Client: The target is ribulose-phosphate 3-epimerase from Oligohymenophorea: MGVDWLHLDVMDGHFVPNLTFGPPIIKCLTQRLQNRTFIDLHCMIQEPRKWIKDLSNAGGHQMTVHYESDIGNIEELSQMIRNAGMRPALALKPKTLIDHTLIEIFDKQLFDMILIMTVEPGFGGQKFMADMLPKVTQLRQRYPKIDIQLDGGVNCDNVISCYEAGANVIVSGSGIVNAKDPQQSINYMKECGCQHFKW

The starting design is a 74-residue minibinder: GPPRLYFEGADGEPRVLEMRKDLTIEEIADGLAEVFLSFKAGNAKFELILADTFDEFSLDDYKILMRMFSLYPR

What is the site like?

Consultant: It includes the target's strands around W5 and V171, its loop carrying F21, and its helices around R32 and Q183. All structures and binding effects here are computed, not measured, and may be mistaken.

Client: The first variant has I to L at position 25 and Y to Q at position 72. Enhancing, neutral or detrimental?

Consultant: The start cannot be placed reliably, so the old contacts are unknown. The prediction is neutral, and the start remains the working design. Binder L25 meets target I25, while Q72 lies against target D4, W5 and V169, without evident benefit.

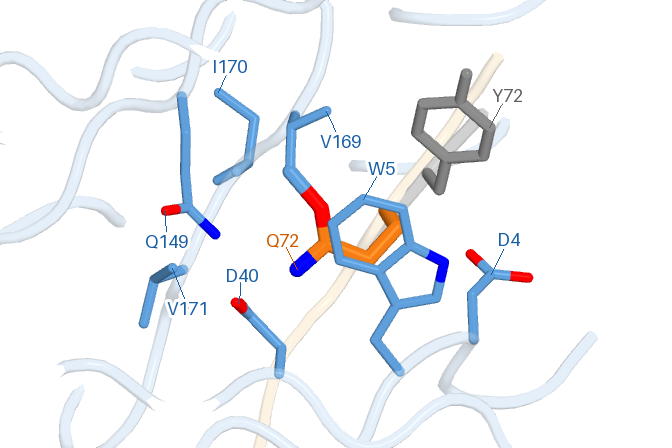
Y to Q at position 72 near target D4, W5 and V169, with the old side chain gray, the new orange and target residues blue. Dashes in these pictures mark polar contacts in a single prediction; the description keeps to bonds found in a majority of the models.

Client: Is binding better after D to I at position 61, in helix 2?

Consultant: Far better, by prediction, and this becomes the working design. I61 only grazes target F21, so removing a charge beside that aromatic ring may matter more than added packing.

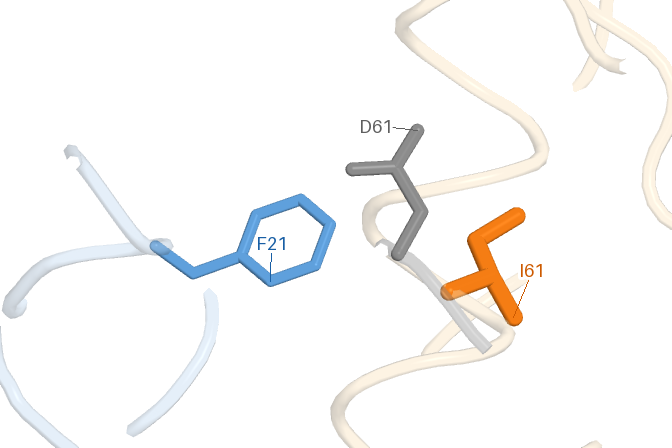
D to I at position 61 near target F21, with the old binder overlaid on the new pose.

Client: Binder K40, in helix 1, hydrogen-bonds to target D4's backbone. What does K to I at position 40 do to complex formation?

Consultant: It is predicted to be strongly disfavoured. Isoleucine reaches target T37 but cannot donate that bond, a likely cause. Binder F39 and S70 also lose contacts.

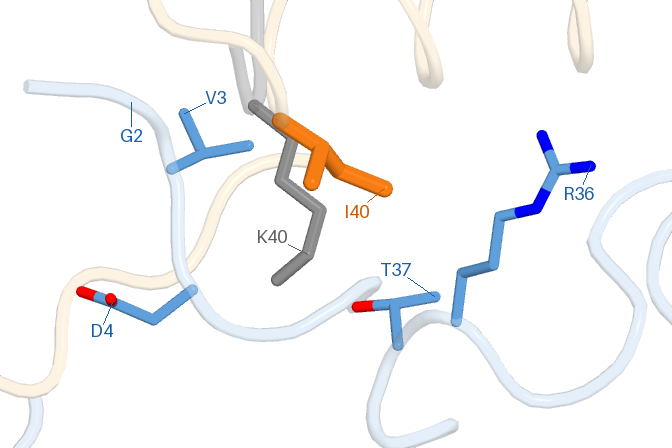
K to I at position 40, near target D4 and T37.

Client: Binder S70, in strand 4, pairs with the backbone of target D4 and W5 and hydrogen-bonds to target Q149 and I170. What is the effect of S to L at position 70?

Consultant: Negative, as modelled. Leucine loses those bonds and only brushes target V3, I170 and V171. This spot probably suits something small and polar.

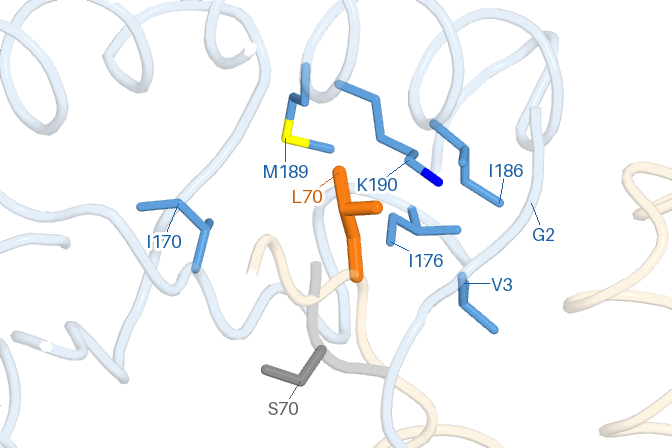
S to L at position 70, near target V3 and I170.

Client: Binder A33 touches target L33, while L71 rests against target V3, M189 and K190. How does a variant fare with A to Y at position 33 and L to M at position 71?

Consultant: It is predicted to fare far worse, with no dependable placement. Tyrosine may crowd the interface, but neither substitution is seen alone.

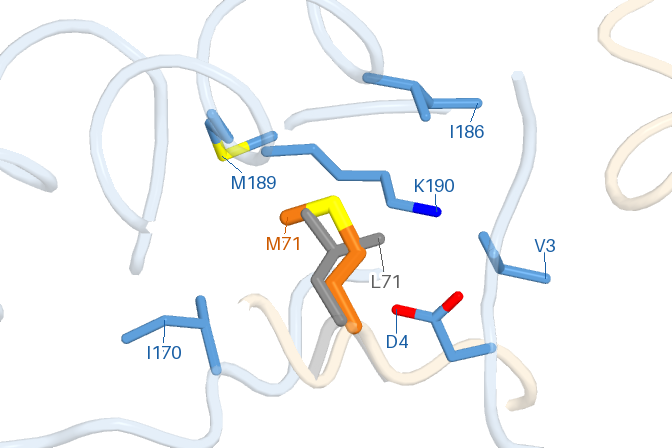
L to M at position 71, near target V3, M189 and K190.

Client: Binder I64, in helix 2, leans on target F21. How would you describe the impact of I to H at position 64?

Consultant: Negative for predicted binding. Histidine still touches F21, but its polar ring is presumably a poorer partner than a hydrocarbon side chain.

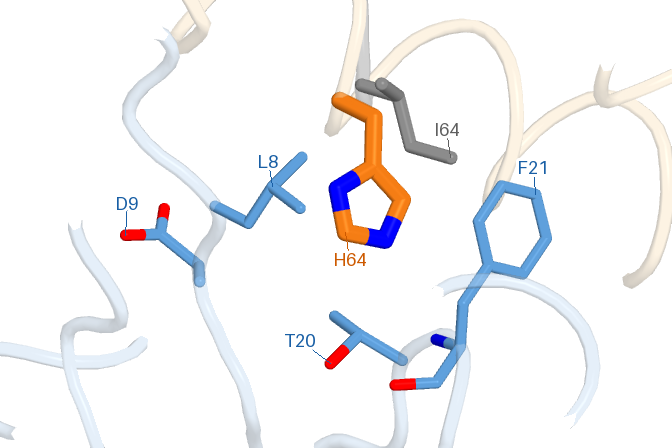
I to H at position 64, near target T20 and F21.

Client: Binder R67, on the same helix, forms salt bridges with target D9 and D151. How would you classify R to M at position 67?

Consultant: Strongly detrimental to computed affinity. Methionine settles against target L6 and L8, which apparently cannot compensate for both lost salt bridges.

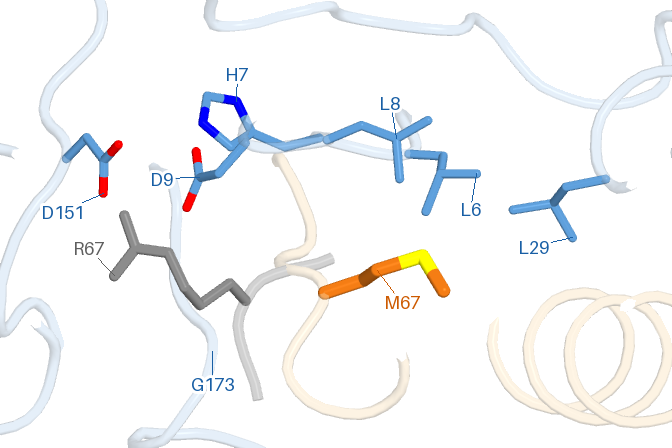
R to M at position 67, near target L6, L8, D9 and D151.

Client: Is binding better after R to K at position 67, facing those same aspartates?

Consultant: Not better; it is predicted to be about unchanged, so arginine stays. Lysine preserves both salt bridges, suggesting that charge matters more than exact shape.

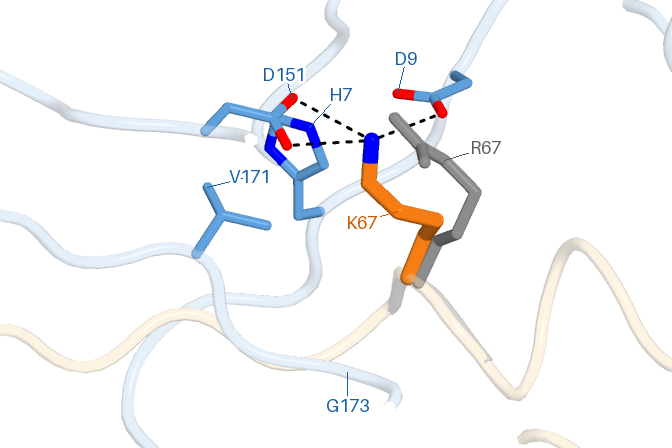
R to K at position 67, near target D9 and D151.

Client: Binder N43, in a loop, hydrogen-bonds through its backbone to target Q183. What do you predict for N to K at position 43?

Consultant: Complex formation is predicted to be favoured, and the substitution is kept. The backbone bond persists, and binder I61 now sits against target F21. The local contacts don't explain the gain.

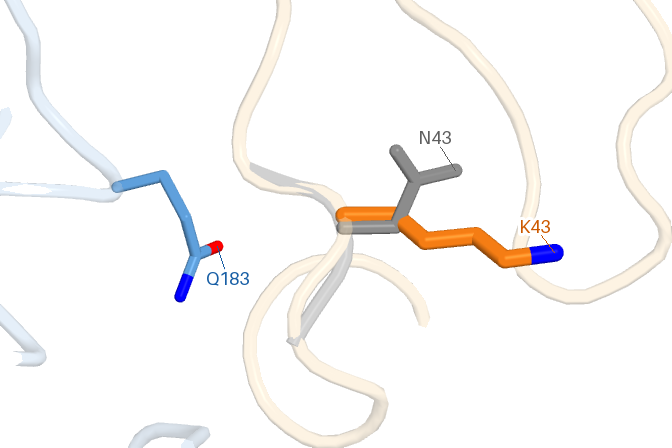
N to K at position 43, near target Q183.

Client: Binder K40 bonds to target D4, and A44 nestles against target P182 and Q183. Briefly, what is the effect of K to L at position 40 with A to M at position 44?

Consultant: Strongly negative, the prediction says, and the binder cannot be positioned reliably. Losing lysine's bond fits the isoleucine result, though extra bulk at 44 may contribute.

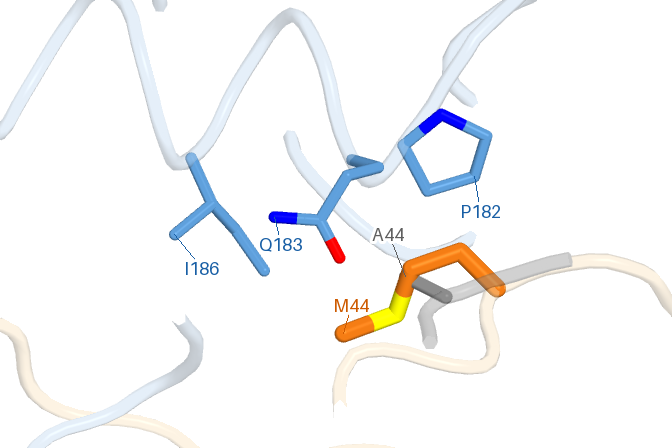
A to M at position 44, near target P182, Q183 and I186.

Client: Binder F46, in strand 3, contacts target V177 and P182, and D60, in helix 2, contacts target F21. How does F to S at position 46 with D to M at position 60 fare?

Consultant: It is expected to fare better, and both enter the working design. Serine barely reaches its neighbours, while methionine covers target T20 and F21. Binder I25 and I28 also close onto F21. A fuller hydrophobic cluster is a plausible reason, but the substitutions' effects are not separated.

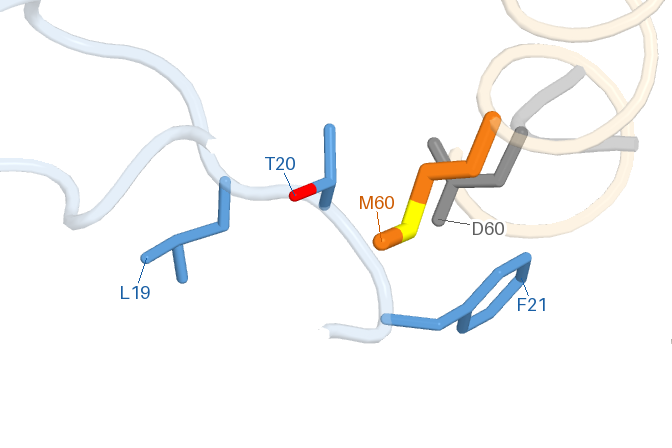
D to M at position 60, near target L19, T20 and F21.

Client: Binder R67 still bridges target D9 and D151. What is the impact of R to V at position 67?

Consultant: Very negative, in the model. Short, uncharged valine merely skims target H7 and G173, and binder I25 and I28 leave target F21. The missing charge is probably central.

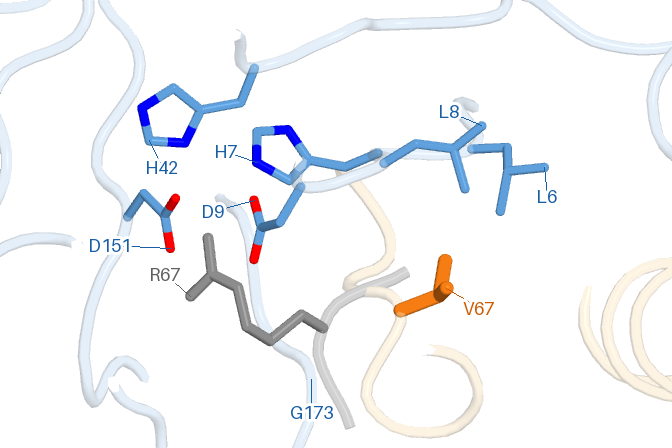
R to V at position 67, near target H7, D9, D151 and G173.

Client: Binder F36, in helix 1, sits among target V3, W5, L6 and T37, and M60 touches target T20 and F21. How would you classify F to Y at position 36 with M to E at position 60?

Consultant: Neutral for predicted affinity, so neither is kept. Tyrosine adds hydrogen bonds to target T37 and the backbone of D4, W5 and L6. Glutamate keeps F21 but loses T20. A gain and a loss may cancel, or both may matter little.

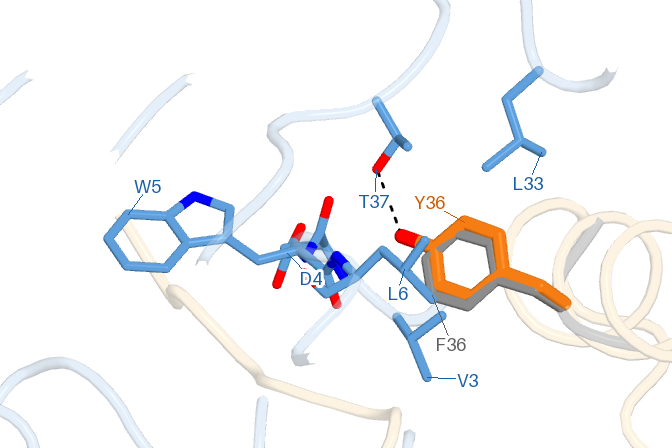
F to Y at position 36, near target D4, W5, L6 and T37.

Client: Binder I61 touches target F21. Is binding better after I to V at position 61?

Consultant: Predicted binding is about the same, and isoleucine stays. Valine still reaches F21, so a smaller hydrophobic residue seems adequate, although the binder's first helix loses some packing.

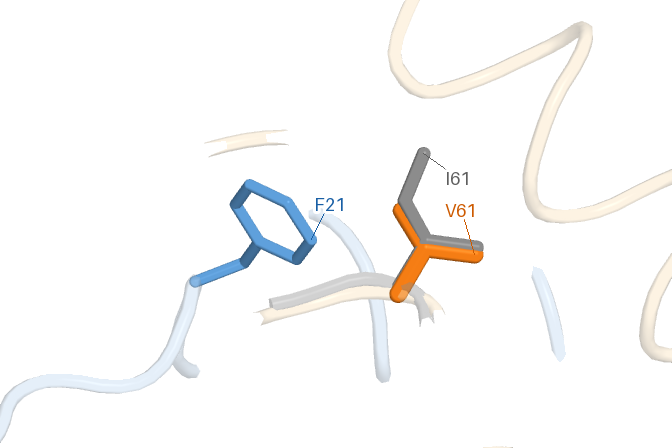
I to V at position 61, near target F21.

Client: Binder D30, in helix 1, forms a salt bridge with target R32, and A44 hugs target P182 and hydrogen-bonds to Q183. What follows from D to M at position 30 with A to M at position 44?

Consultant: Complex formation is predicted to be heavily disfavoured. M30 hardly touches R32, and M44 gains target I186 but loses the backbone bonds to Q183. Either loss could be responsible.

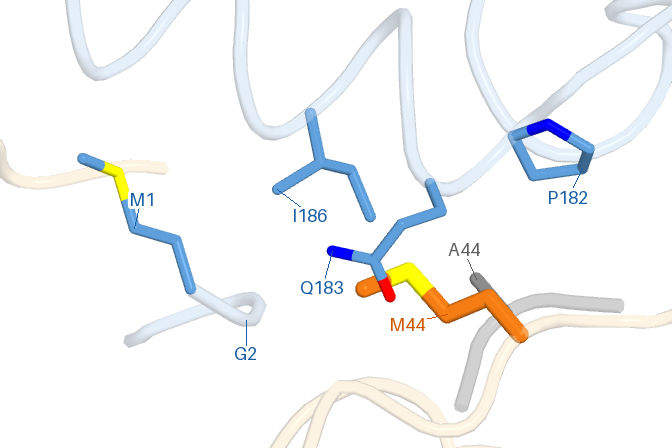
A to M at position 44, near target M1, P182, Q183 and I186.

Client: What is the effect of R to L at position 67, where arginine pairs with target D9 and D151?

Consultant: Sharply negative, as computed. Leucine makes only glancing contact with target H7, D9, V171 and G173. Like methionine and valine, it probably falls short because it cannot balance the aspartates' charge.

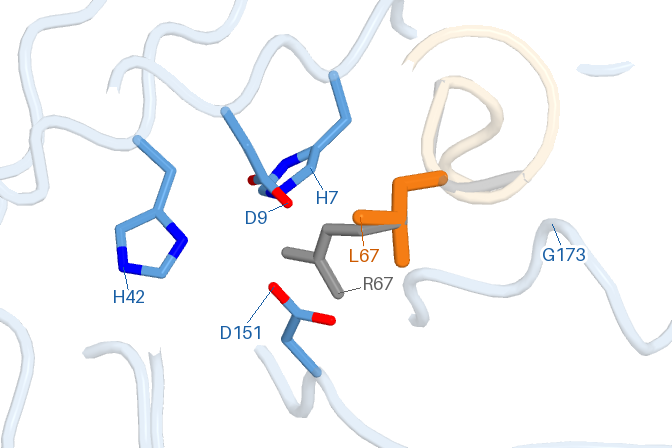
R to L at position 67, near target H7, D9 and D151.

Client: Which design ranks highest overall?

Consultant: The one carrying K43, S46, M60 and I61, which has a confidently modelled interface and is predicted to bind far better than the start: GPPRLYFEGADGEPRVLEMRKDLTIEEIADGLAEVFLSFKAGKAKSELILADTFDEFSLMIYKILMRMFSLYPR

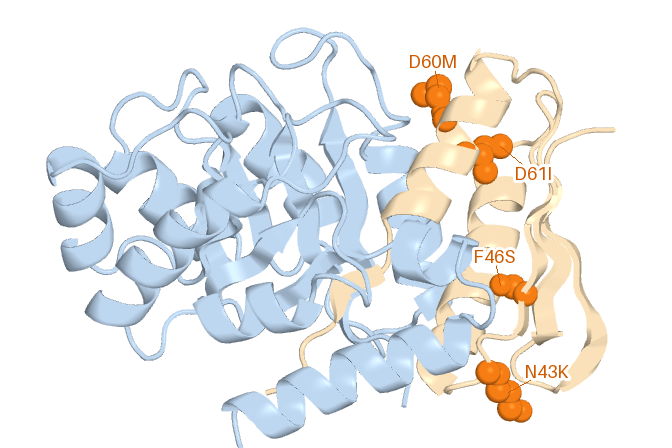
The final complex, with the target pale blue, the binder pale orange and side chains that differ from the start as orange spheres.

Client: So what does this target want from a binder?

Consultant: The predictions favour a positive charge at binder position 67, arginine or lysine, facing target D9 and D151. Around target F21 they favour hydrophobic side chains: isoleucine or valine at 61, isoleucine at 64 and possibly methionine at 60. They also favour small, polar S70 where the binder pairs with the target's strands, K40 for its bond to the target's backbone, and K43 for reasons that remain unclear.

They argue against hydrophobic replacements at binder positions 40, 67 and 70, aspartate at 61 and histidine at 64. Keeping binder D30, A33, A44 and L71 also looks prudent, though that evidence comes only from paired substitutions.